# Tuning a minibinder against a Bacillus DUF3846 domain-containing protein

Target sequence: MKKAILVNHQNNRIIELPSTLQERQKLVGADFLNVLRLSNNIDIWYDDEGANKQLDYLSEITEPNGDKHVLFGNYFVTSVNDEGETIGLSEEQIKYFSTFGYRVWKKHK

Starting binder sequence: SKLKNLTPEQRAEVEKNVKLMRKFTEERAADLKEAGFSDQEIKELRKTLEDLIVREGAPFSRIKKIVLFLIN

Predicted structure:
């Protein structure tokens, strides 16, 4: 099973990484996915146009080294191999991601 | 972090963007309060935005997008 982590404003869930681009896009409601490449072969997949949609929150994540990232809406997390191919997360990578700081900035309107 | 070993030119750009961020958030502080963010939350937001600029090299256009998202 290729493991990914799906993140929303309430929780993180381990899921099976869908095999098709269309299914992956649906995970976060994206017409086009973008990728943020982090340490330890962690890829964050998010909606590049999330700020232009009717979303009511953004997510702040903080890597253990203090590096900070802000994303609009839901995102999902995968691994990547040395050839740049998307692969499932290892147990070590899942544990590593669990050490990130998480904050949600929610719109009040 | 993308911003280790900055040249003087890169450091000047970072410092300029931090100043622009502080000015923009001061100009929009009333809008952020109207949107429901406390003075403390605005202070924390400024720290997050500064970290994005300093540690990750976020351009000012990204900073504006984040602030305007929260206001609207």

The binder's second and third helices lie against target strands carrying L58, E60, K68, V70, F72, R103 and W105, with target A51 and H108 nearby. Every structure and binding outcome here is computed, with no experiment behind it. Each round mutates the working design, the best so far, and is compared with it.

## Round 1

Binder A35 in helix 1 grazes target H108, loop residue F37 rests against it, and R62 in helix 3 hydrogen-bonds to the target V70 backbone. Do A35->L, F37->N and R62->Y together improve complementarity?

Prediction: No, binding is far worse. The complex cannot be modelled reliably, and no single mutation can be blamed.

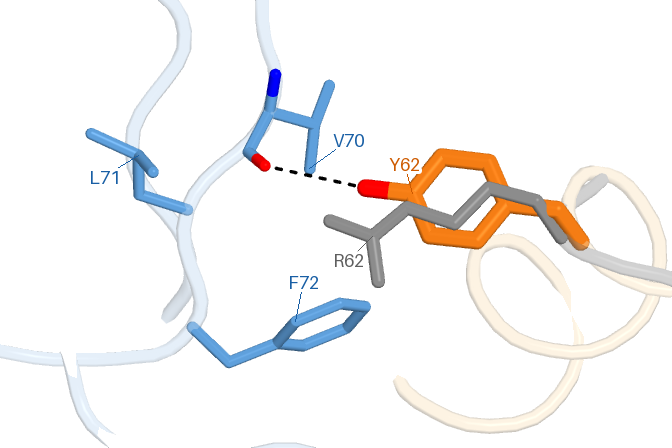
R62->Y beside target V70, L71 and F72, with the old side chain gray, the new one orange and target residues blue. In every panel, a dashed line is a polar contact in that particular model; some don't hold up in repeat predictions, and the text doesn't count them.

## Round 2

Binder T48 in helix 2 touches and hydrogen-bonds to target E60. If I order T48->S, should I expect better or worse binding?

Prediction: Worse. Serine keeps the hydrogen bond but leans on target K68 instead of E60. The missing methyl group probably leaves the spot underfilled.

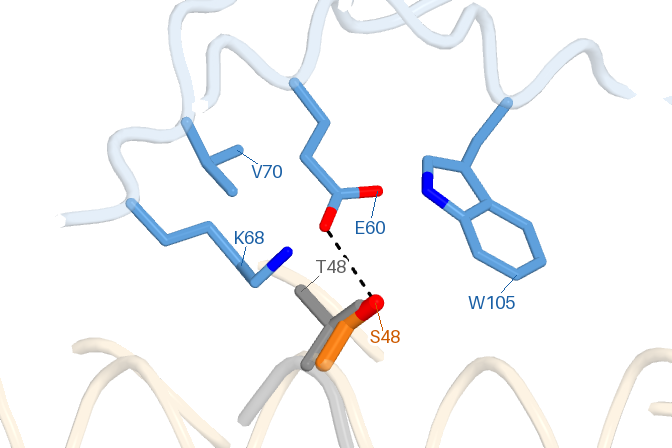
T48->S with target E60, K68, V70 and W105.

## Round 3

In binder helix 2, L45 touches target W105 and D51 forms a salt bridge with target K68. The terminal N72 brushes target K107. Do L45->F, D51->R and N72->Q disrupt association?

Prediction: Yes, association weakens. F45 and Q72 keep the same partners. R51 hydrogen-bonds to the target G66 backbone, a bond binder R55 loses, and the K68 salt bridge disappears. Charge reversal is a plausible cause, though it is not isolated.

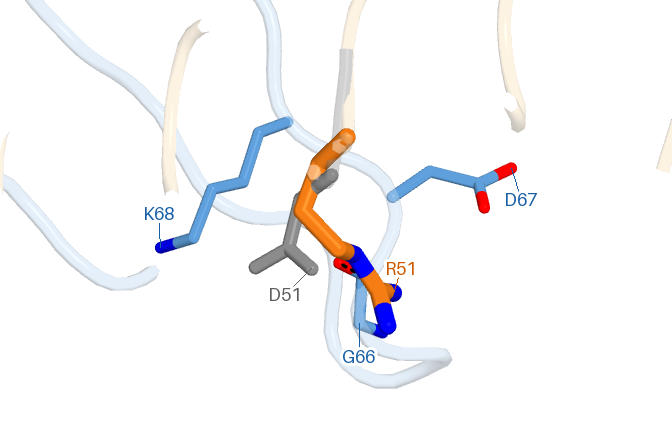
D51->R with target G66, D67 and K68.

## Round 4

Binder L52 in helix 2 nestles against target K68, H69 and V70. Does L52->A improve the fit?

Prediction: No, binding falls sharply. Alanine makes no lasting contact, and binder D51 loses its salt bridge. Leucine's bulk likely seats this helix on the strand.

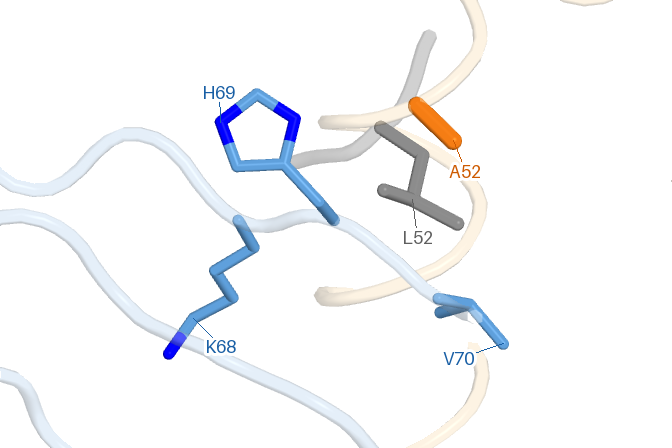
L52->A with target K68, H69 and V70.

## Round 5

Binder A35 only skims target H108. Would an A35->E variant bind better or worse?

Prediction: Neither, it is about the same. Glutamate brushes target H108 and K109, apparently too loosely for its charge to matter.

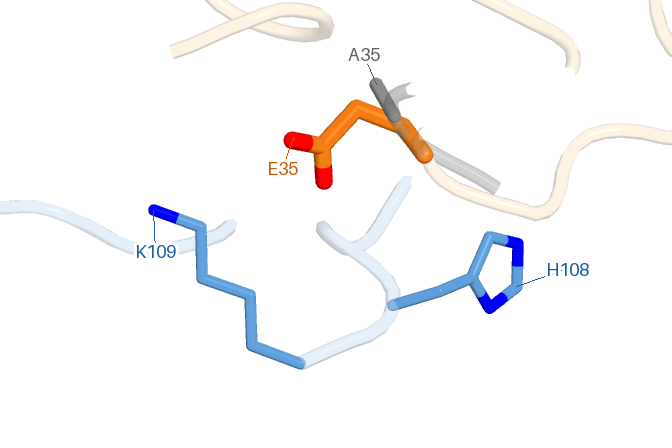
A35->E with target H108 and K109.

## Round 6

Binder loop residue G36 grazes target H108, and T48 hydrogen-bonds to target E60. Binder R55 in helix 2 bonds to the target N65 and G66 backbone and pairs with target D67. Do G36->S, T48->R and R55->H disrupt association?

Prediction: Yes, severely, and no dependable binding arrangement emerges. Histidine may lack the reach and charge of R55, or R48 may crowd the interface, but the effects cannot be separated.

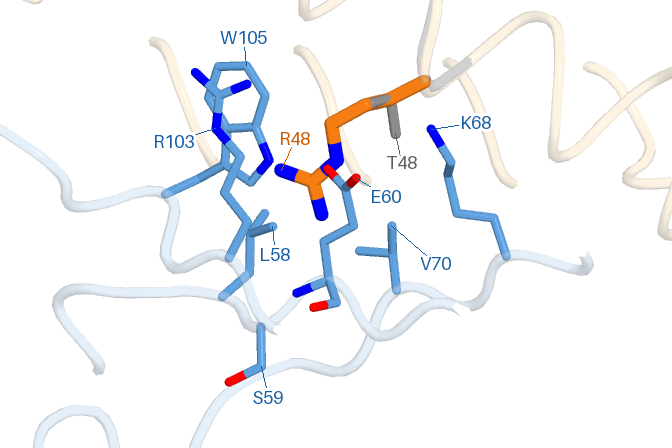
T48->R, laid onto the earlier design's pose, among target L58, E60, K68, V70, R103 and W105.

## Round 7

Binder R62 hydrogen-bonds to the target V70 backbone. Does R62->H improve complementarity?

Prediction: No, binding is essentially unchanged. Histidine gives up the bond and only skims target V70 and F72, suggesting that the bond contributes little.

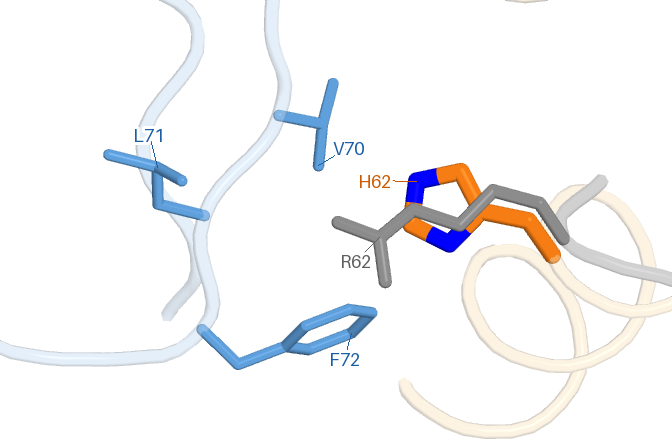
R62->H with target V70, L71 and F72.

## Round 8

Binder I66 in helix 3 sits against target V70. I'm considering I66->A: does it bind better or worse?

Prediction: Far worse. Alanine scarcely reaches target L58 and F72 and loses V70, probably leaving a gap over this hydrophobic patch.

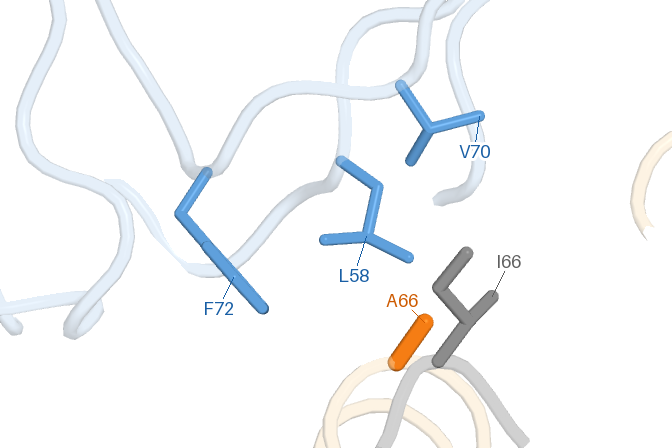
I66->A with target L58, V70 and F72.

## Round 9

Binder F37 touches target H108, and L45 touches target W105. Binder F69 in helix 3 lies among target A51, L55, Y57, L58, F72 and K107. Do F37->M, L45->Q and F69->I disrupt association?

Prediction: Yes, badly, leaving the binder's placement uncertain. Losing aromatic rings and putting a polar group beside W105 could each contribute.

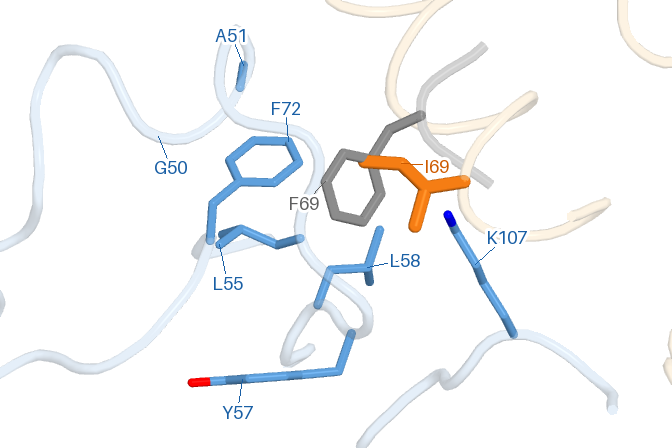
F69->I with target A51, L55, Y57, L58, F72 and K107.

## Round 10

Binder F69 occupies that largely nonpolar pocket around target L58 and F72. Does F69->M alone improve the fit?

Prediction: No, binding worsens. Methionine keeps target L55, L58 and K107 but loses A51, Y57 and F72. A flexible chain seems to fill the pocket less well than a broad ring.

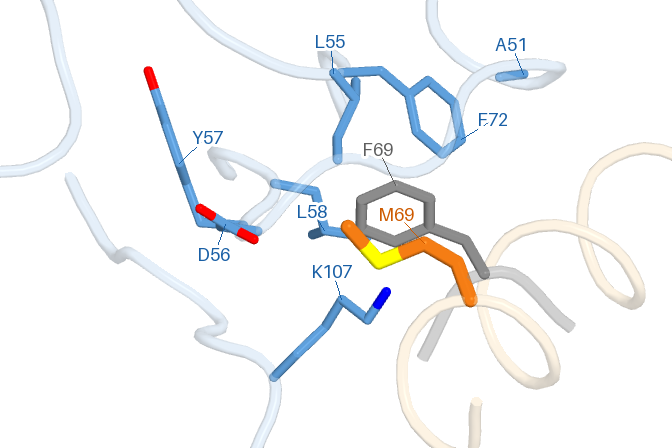
F69->M with target A51, L55, Y57, L58, F72 and K107.

## Round 11

Binder T48 offers its hydroxyl to target E60. Should I expect T48->L to bind better or worse?

Prediction: Better, and this becomes the working design. Leucine forgoes the hydrogen bond but contacts target E60, K68, V70 and W105, while binder E56 gains a bond to the target K68 backbone. Together with the serine result, this suggests that nonpolar filling matters more here than a hydroxyl.

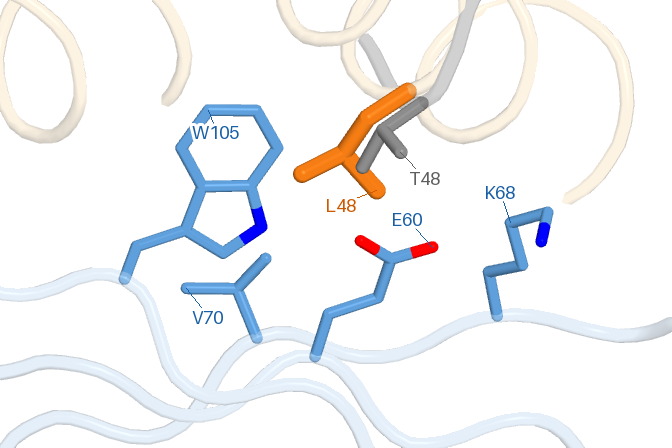
T48->L with target E60, K68, V70 and W105.

## Round 12

With L48 in place, binder L52 still meets target K68, H69 and V70. Does L52->R disrupt association?

Prediction: Yes, greatly. Arginine retains only V70, and binder R55 loses its bonds to the target N65 and G66 backbone. As with alanine, leucine's snug fit is gone, and a positive charge near target K68 may add to the cost.

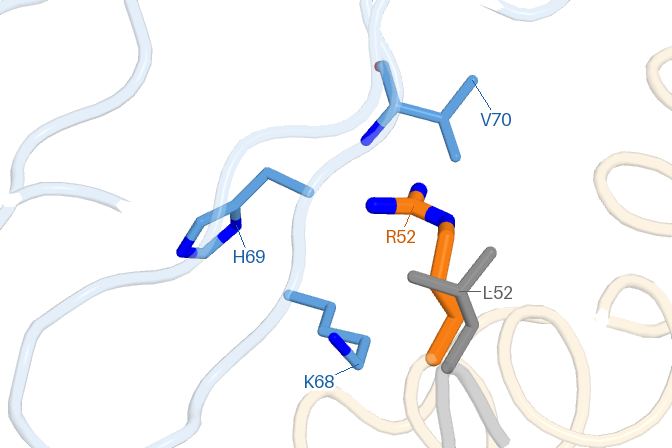
L52->R with target K68, H69 and V70.

## Round 13

Binder F69 now touches target A51, D56, Y57, L58, F72 and K107. Does F69->V improve complementarity?

Prediction: No, binding weakens. Valine reaches only A51, L58 and F72, and new hydrogen bonds to target K107 and H108 elsewhere do not compensate. Again, the pocket seems to prefer phenylalanine's ring.

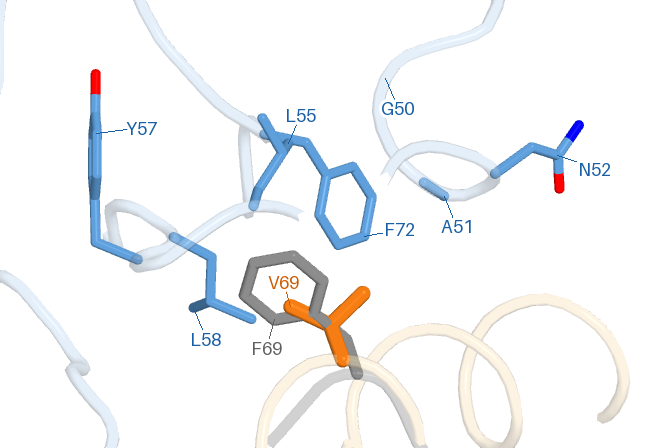
F69->V with target A51, L55, Y57, L58 and F72.

## Round 14

Binder L48 contacts target E60, K68, V70 and W105, F69 fills its pocket, and I71 in helix 3 has no lasting target contact. Would a variant with L48->K, F69->W and I71->M bind better or worse?

Prediction: Far worse, with no trustworthy model of the complex. Lysine may bury a charge and tryptophan may be too large, but neither is tested alone.

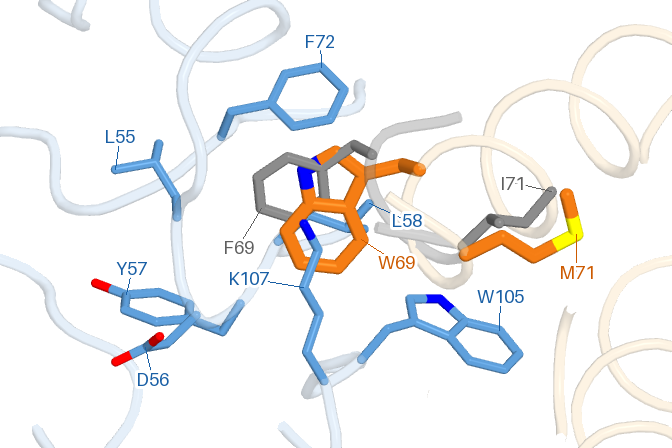
F69->W and I71->M with target L55, Y57, L58, F72, W105 and K107.

## Round 15

Binder loop residue L6 makes no regular target contact, and E44 in helix 2 forms a salt bridge with target R103. Binder K65 in helix 3 touches target F72 and hydrogen-bonds to the target D48 backbone. Do L6->P, E44->D and K65->Q disrupt association?

Prediction: No, association is promoted, and all three enter the working design. P6 stays off the interface, D44 keeps the salt bridge and adds target W105, and Q65 rests against target A51 and F72. Closer packing may explain the gain, but the credit cannot be divided.

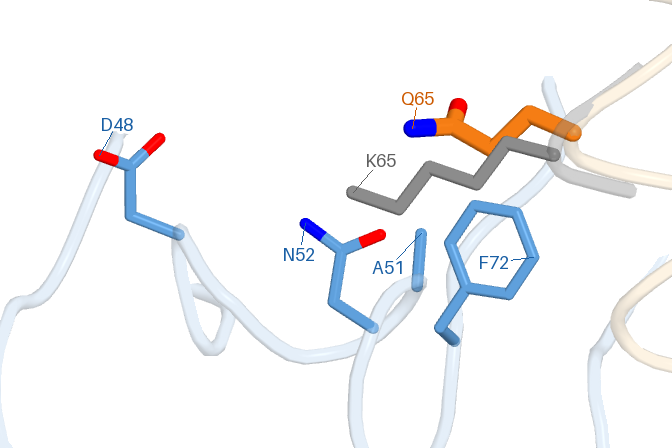
K65->Q with target D48, A51, N52 and F72.

## Round 16

Binder R55 holds target N65, G66 and D67. In binder helix 3, Q65 meets target A51 and F72, and L70 meets target L58 and W105. Do R55->A, Q65->L and L70->H improve complementarity?

Prediction: No, binding is much worse, and the model finds no convincing placement. Removing R55's polar network or making position 70 more polar could be responsible, though neither is isolated.

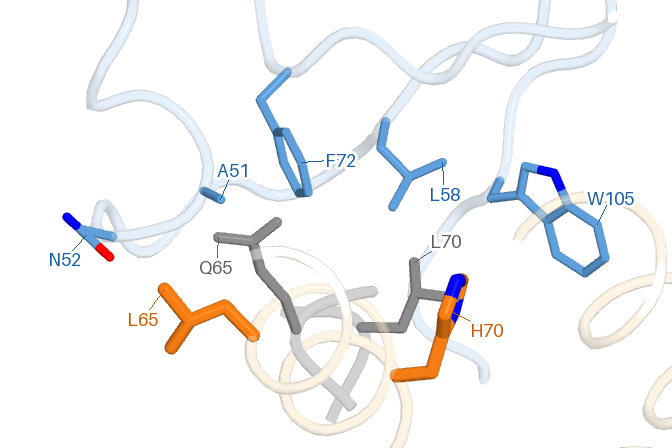
Q65->L and L70->H with target A51, N52, L58, F72 and W105.

## What does this target want from a binder?

The best design comes from round 15 and carries L6->P, E44->D, T48->L and K65->Q. It is predicted to bind far better than the start, with a confidently modelled interface.

Final binder sequence: SKLKNPTPEQRAEVEKNVKLMRKFTEERAADLKEAGFSDQEIKDLRKLLEDLIVREGAPFSRIKQIVLFLIN

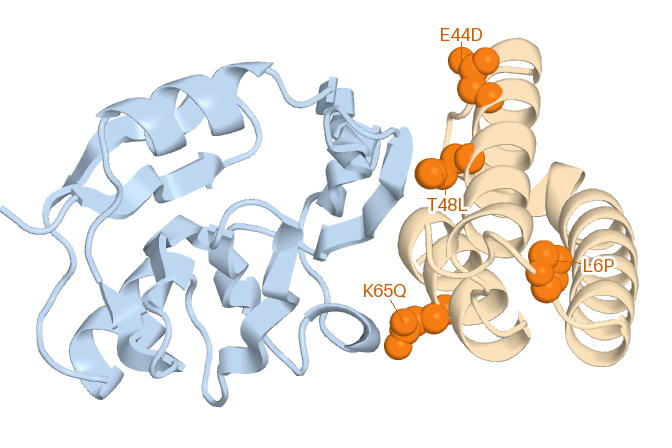
The final complex, with the target pale blue, the binder pale orange and side chains that differ from the start as orange spheres.

The predictions favor a well-filled hydrophobic core: binder L48 between target V70 and W105, L52 against target K68, I66 over target V70 and F72, and F69 in the pocket around target L58. Binder L45 and L70 also cover target W105, although neither is varied alone.

Around that core, the best design keeps an acid at binder position 44 for target R103, arginine at 55 for target D67 and the nearby backbone, and glutamine at 65. Evidence for these comes only from combined mutations. Binder positions 35 and 62 tolerate glutamate and histidine, respectively.

The predictions argue against shrinking binder residues 48, 52 or 66, placing arginine at 52, or trading the ring at 69 for methionine or valine.